Researcher: The target is a phosphoribulokinase/uridine kinase domain-containing protein from Phycisphaerae.

Target sequence: MPTPLVIGITGPVGVGKSTLARELSPCVLSTDNYLPDYADVPESERDDPRHADFTTLLQNIADLRAGNPTEAPIWSFHTHRRESITRLHPHPTIVIEGIHALHQTLRTIIDIRVFVEAPACIRWDRWAHLERTGVRGWGVEKAKVFFNNVAEPTFQRWENEYRTAAHVIVRND

Starting nanobody, numbered sequentially: QVQLVETGGGLVQPGGSLRLSCTASGFTIKDKLMTWYRQAPGKQRELVAVISAENGFTNYTDSVRGRFTISRDNTKNMVYLQMNSLKPEDTAVYYCNVFGSDSWGQGTQVTVSS

In silico complex, binder last:
């Protein structure tokens, strides 16, 4: 029985990572679901990978690679905390997507490493749409502050490392 | 020939500390994501701590965060787990491994009881 192919897709917020991931496989782990409860973390650190629950993510990947279902967390963009669990099922292709999908903690288990890019103005427009339509729960004004003051500066600290680690760079603008 | 030997377990009172050691032979840990797992009686083995190869980035499950510290010594081919503020719930056999390997050592028993 062959070991599943693991694809990692990183890029800054609003770049279209989750859409691309779902085109590649029904078995998708979003690093957003492994974010900390925001109430437990200072605002400036909320995207910092030191607060990501990589141990649960790695356990979920290990289960799927072994051909077993796994219970993965669901984190809510309305409450900004872990709300529930979902069952993921094994598949020959596993996709990990998110702003830290190519972090060194995950990188050695990823067979194909993808970096997705798009201009910041386009990425902000995409996020703002999710807030205006109620898909996310902050509203445009608060989300813009977070985008400019936390999300973009945090990703910038990691961008060169992730871009250098990628096998493929994809533009989605 | 690939072997992992865990040592340093024992009986300790709640609030106590233990330091576990893992010696790897037959391969080099330098480029490996190294882990500690534990398995309590009647339960599945669970991942509790990881340490990356490159910059030694560490991550922990919530139940041990702030109490346990994973570290590595690549020159000695060893991995460690410093366990502080131990609780009865930490009672388990502890195993180190390379992430993704299904080749396990014997583990080391940690028992926390008054």
């Amino acid at each position: 029985m062959p070991t599943p192919l693991v694809i990692g897709i990183t890029g800054p917020v609003g770049v279209g990572k989750s859409t691309l991931a779902r085109e590649l496989s029904p078995c998708v782990l979003s690093t957003d679901n492994y974010l900390p409860d925001y109430a437990d973390v200072p605002e400036s650190e909320r995207d910092d990978p030191r607060h990501a629950d990589f141990t649960t993510l790695l356990q979920n990947i290990a289960d799927l690679r072994a051909g077993n279902p796994t219970e993965a967390p669901i984190w809510s963009f309305h409450t900004h905390r872990r709300e529930s669990i979902t069952r993921l099922h094994p598949h020959p292709t596993i996709v990990i997507e998110g702003i830290h999908a190519l972090h060194q903690t995950l990188r050695t288990i990823i067979d194909i490493r993808v970096f997705v890019e798009a201009p910041a103005c386009i990425r902000w427009d995409r996020w703002a749409h999710l807030e205006r339509t109620g898909v996310r729960g902050w509203g445009v004004e608060k989300a813009k502050v977070f985008f400019n003051n936390v999300a973009e500066p945090t990703f910038q600290r990691w961008e060169n490392e992730y871009r250098t680690a990628a096998h493929v760079i994809v533009r989605n603008d | 020939q690939v072997q992992l030997v865990e040592t340093g377990g024992g009986l300790v009172q709640p609030g106590g500390s233990l330091r576990l050691s893992c010696t790897a032979s037959g391969f080099t840990i330098k480029d490996k994501l190294m882990t500690w797992y534990r398995q309590a009686p009647g339960k599945q083995r669970e991942l509790v701590a990881v340490i990356s190869a490159e910059n030694g980035f560490t991550n922990y499950t919530d139940s041990v965060r702030g109490r346990f510290t994973i570290s590595r010594d690549n020159t000695k081919n060893m991995v460690y787990l410093q366990m502080n503020s131990l609780k009865p719930e930490d009672t388990a056999v502890y195993y180190c491994n390379v992430f993704g390997s299904d080749s396990w050592g014997q583990g080391t028993q940690v028992t926390v009881s008054s």

All structures and binding effects here are computed predictions, not measurements.

What does F57K/N59R do?

Modeller: The modelled interface deteriorates sharply, and the mutant has no reliable pose. Both sites lie in CDR2. Phe57 packs against the target's Pro49, Arg50, Phe54, His103 and Gln104, while Asn59 hydrogen-bonds to the target backbone at Ala52, Phe54 and Thr55. Long, positive side chains probably suit these roles poorly, though their effects can't be separated.

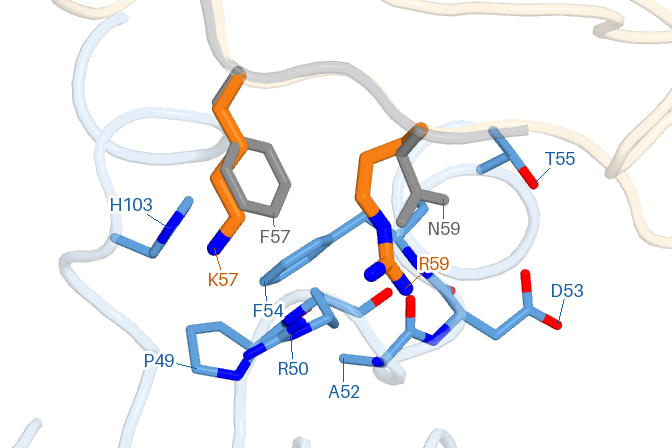
F57K/N59R near target Arg50, Phe54 and Thr55, with old side chains gray, new ones orange and target residues blue. Only one of the repeated predictions is pictured each time, with dashes for its possible hydrogen bonds; the text follows the consensus of the predictions, so the two can differ.

Researcher: What about N55G?

Modeller: Predicted binding is greatly reduced, with no dependable placement. This CDR2 asparagine makes a backbone hydrogen bond with target Gln104. Glycine keeps a backbone, so that contact alone doesn't explain the result; the loop may rely on asparagine for its shape.

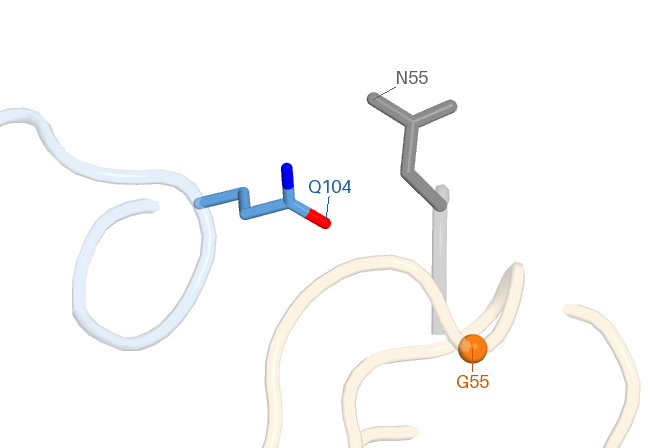
N55G beside target Gln104.

Researcher: And N59F?

Modeller: It is computed to be highly unfavorable, leaving the pose uncertain. Phenylalanine is bulkier and cannot reproduce the amide's hydrogen bonds to the target backbone, which suggests this spot needs a compact polar group.

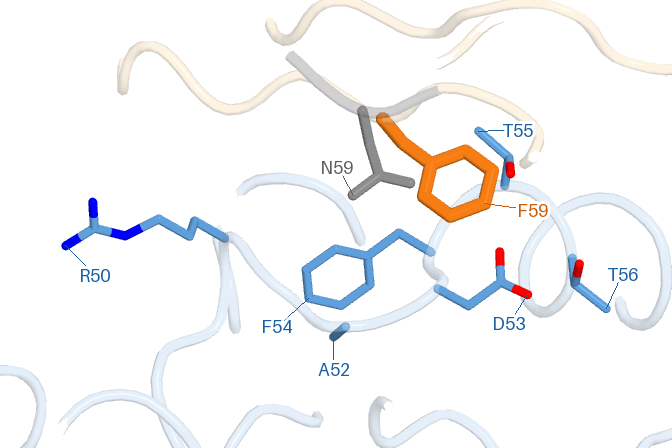
N59F near target Ala52, Phe54 and Thr55.

Researcher: How does V50Y/N55H fare?

Modeller: The pair is predicted to weaken binding severely, and no convincing complex emerges. Val50 in CDR2 rests on the target's helical Thr55 and Leu58, where tyrosine may be too large. Histidine could also disturb the loop beside target Gln104, so either might be responsible.

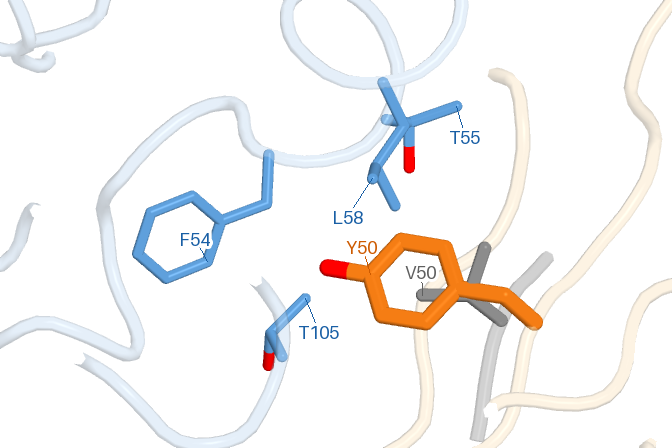
V50Y near target Phe54, Thr55 and Leu58.

Researcher: What happens with F57Y?

Modeller: The modelled interface improves, and this mutant becomes the incumbent. The ring keeps target His103 and Gln104 and trades Pro49, Arg50 and Phe54 for Trp158. Binder Asn59 gains a hydrogen bond to target Thr55, although it and binder Val50 stop packing on that residue. Tyrosine's aromatic face and polar tip plausibly suit this partly polar patch.

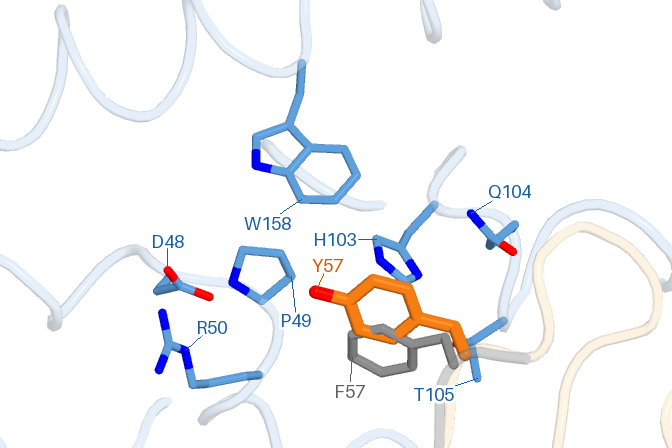
F57Y among target Arg50, His103, Gln104 and Trp158.

Researcher: With Tyr57 in place, what does S52D/N59L do?

Modeller: Predicted binding is heavily reduced, without a trustworthy pose. Ser52 in CDR2 packs against and hydrogen-bonds to target Gln104, and aspartate brings extra size and charge there. Leucine resembles Asn59 in size but lacks its hydrogen-bonding amide. Both could contribute.

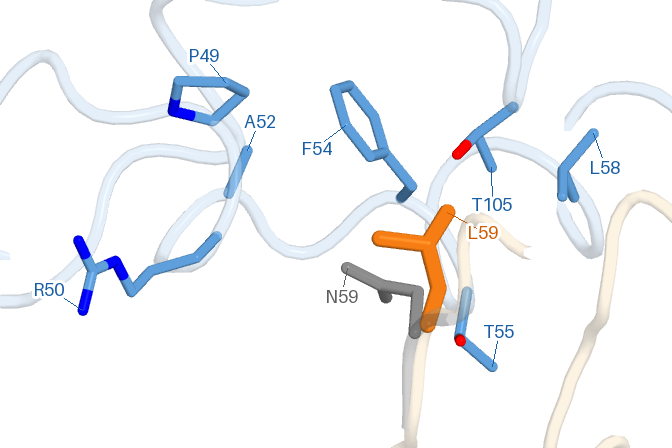
N59L near target Ala52, Phe54 and Thr55.

Researcher: And Y57D?

Modeller: That is computed to be strongly unfavorable. Aspartate still touches target His103 and Gln104, even adding a hydrogen bond to Gln104, but loses Trp158. The new bond apparently cannot make up for a broad aromatic surface.

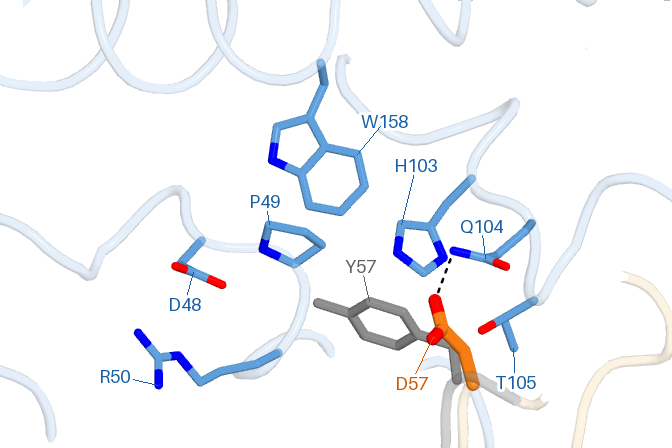
Y57D near target His103, Gln104 and Trp158.

Researcher: What about S52L alone?

Modeller: The modelled interface deteriorates markedly, and the nanobody adopts a different pose. Leu52 lies against target Ile112 and His167, whereas serine engages Gln104. A larger side chain without the hydroxyl probably doesn't fit the original arrangement.

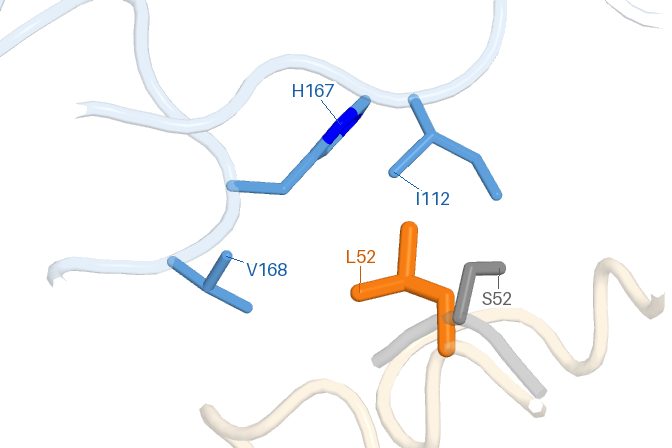
S52L in the mutant's pose, near target Ile112, His167 and Val168.

Researcher: How does Y57E/D102S compare with the incumbent?

Modeller: It is predicted to weaken binding greatly, with no reliable placement. Glutamate removes the ring lying against target His103, Gln104 and Trp158, while Asp102 in CDR3 has no persistent target contact. Given the aspartate result, position 57 is the likelier cause, but it isn't isolated here.

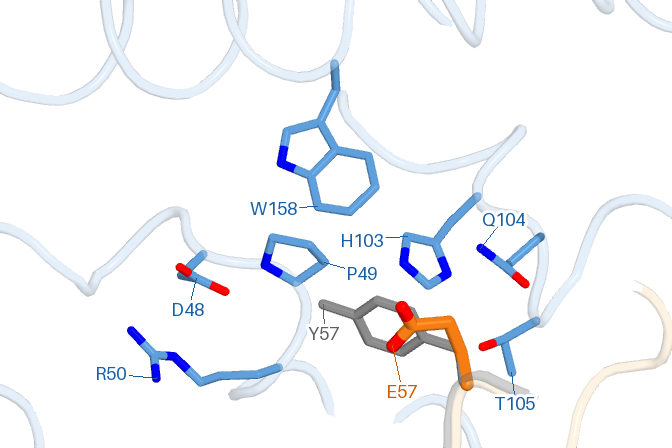
Y57E near target His103, Gln104 and Trp158.

Researcher: What does T58P/S101R do?

Modeller: Predicted binding is improved, making this the incumbent, with Tyr57 retained. Neither position 58 in CDR2 nor 101 in CDR3 touches the target steadily, before or after. Elsewhere, Tyr57 gains packing on target Arg50, and the binder's framework Arg65 hydrogen-bonds to that residue's backbone and packs on target His51. Proline might stiffen the segment between Tyr57 and Asn59, but the effect seems indirect and can't be assigned to either substitution.

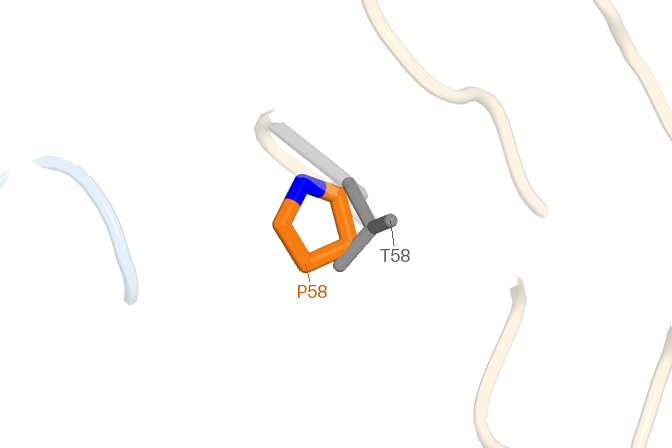
T58P, with no target residue close enough to be drawn.

Researcher: On that background, what about L33F/Y57N?

Modeller: The modelled interface deteriorates badly, and the pose becomes uncertain. Leu33 in CDR1 packs on target Leu58, where phenylalanine may crowd it. Asn57 lacks the ring that spans target Arg50, His103, Gln104 and Trp158. Their shares of the loss are unknown.

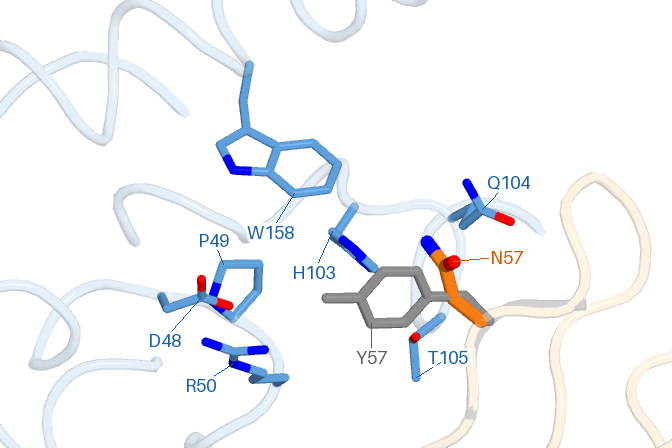
Y57N near target Arg50, His103, Gln104 and Trp158.

Researcher: And G56Y/F99G?

Modeller: Predicted binding is drastically reduced, with no credible pose. Phe99 in CDR3 covers the target's Leu58, Ala62 and Ile109, a hydrophobic patch that glycine cannot fill. Gly56 only grazes target Gln104, but tyrosine there might strain CDR2, so neither substitution can be singled out.

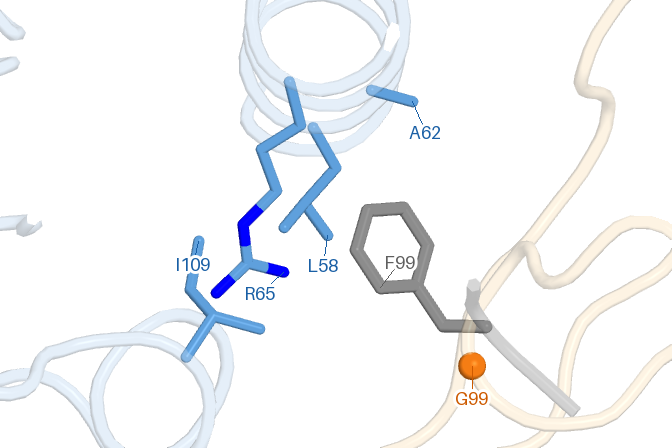
F99G near target Leu58, Ala62 and Ile109.

Researcher: What happens with L33I?

Modeller: It is computed to be very unfavorable, and no dependable pose remains. Isoleucine is as hydrophobic as leucine but branches closer to the backbone. Shape may therefore matter against target Leu58, though this one contact hardly explains so large a loss.

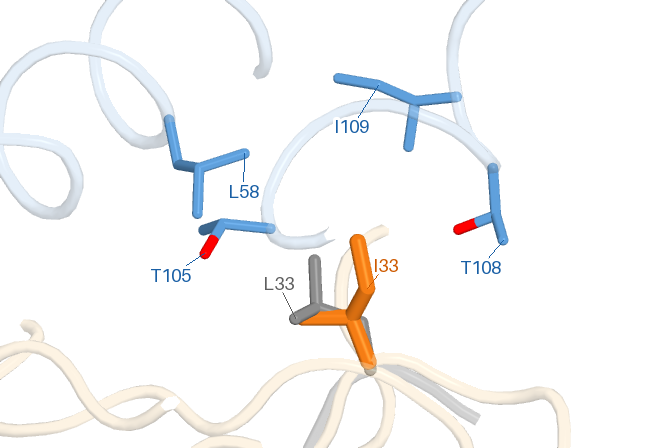
L33I near target Leu58, Thr105, Thr108 and Ile109.

Researcher: How about Y57T?

Modeller: This substitution is predicted to weaken binding sharply, leaving the placement unresolved. Threonine keeps a hydroxyl but is probably too short to span target Arg50, His103, Gln104 and Trp158. That again points to the ring.

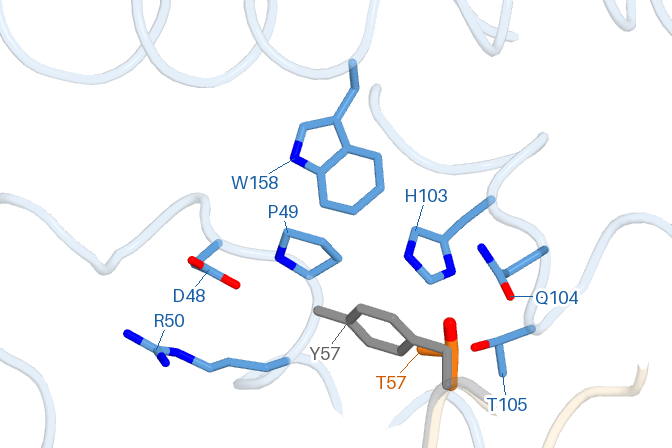
Y57T near target Arg50, His103, Gln104 and Trp158.

Researcher: And E54M?

Modeller: The modelled interface deteriorates greatly, without a convincing pose. Glu54 in CDR2 packs on target Gln104 and forms a salt bridge with target Arg107. Methionine has similar reach but no charge, so losing that bridge is the likely reason.

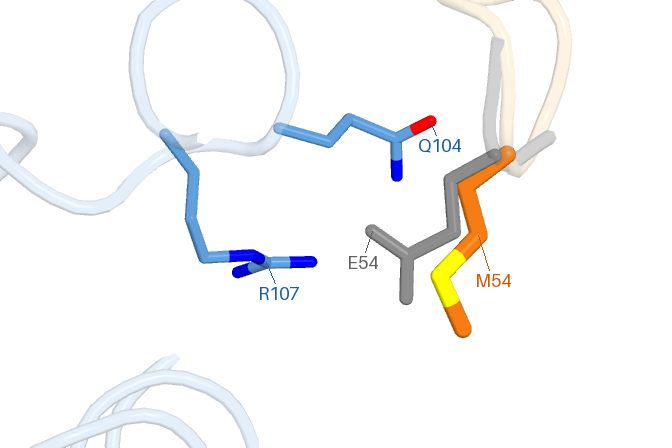
E54M beside target Gln104 and Arg107.

Researcher: Which design is best overall?

Modeller: The F57Y/T58P/S101R mutant, whose interface is confidently modelled and whose predicted binding is greatly improved over the start.

Its sequence: QVQLVETGGGLVQPGGSLRLSCTASGFTIKDKLMTWYRQAPGKQRELVAVISAENGYPNYTDSVRGRFTISRDNTKNMVYLQMNSLKPEDTAVYYCNVFGRDSWGQGTQVTVSS

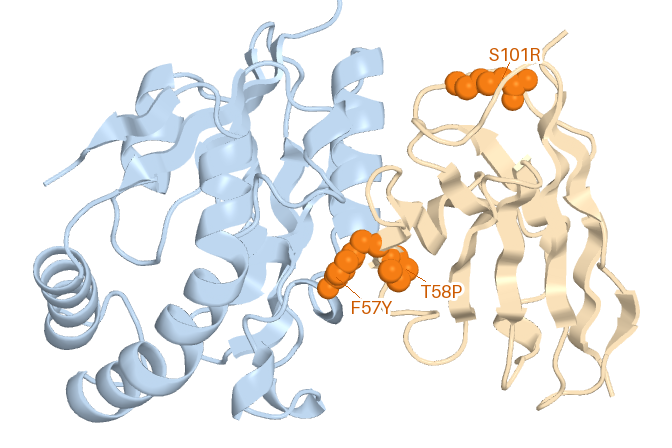
The final complex, with the target pale blue, the binder pale orange and side chains that differ from the start as orange spheres.

Researcher: What does this target want from a binder?

Modeller: The predictions favor an interface built mainly on CDR2. Position 57 calls for an aromatic ring, preferably tyrosine, against target Arg50, His103, Gln104 and Trp158. Asn59 supplies a compact amide for the target backbone at Ala52, Phe54 and Thr55. Small, polar Ser52 and Asn55 engage target Gln104, and acidic Glu54 pairs with target Arg107.

Alongside these, the binder's hydrophobic Leu33, Val50 and Phe99 meet target Leu58, although the evidence for the latter two comes from paired substitutions. In the framework, Leu47 packs on target Thr55 and Gln59, and Arg65 reaches the target backbone at Arg50 and Ala52. Pro58 and Arg101 are favored together, despite lacking steady contacts.

The predictions argue against losing the ring at binder position 57, putting hydrophobic bulk at 52 or 59, removing the charge at 54, placing glycine at 55, or even exchanging leucine for isoleucine at 33.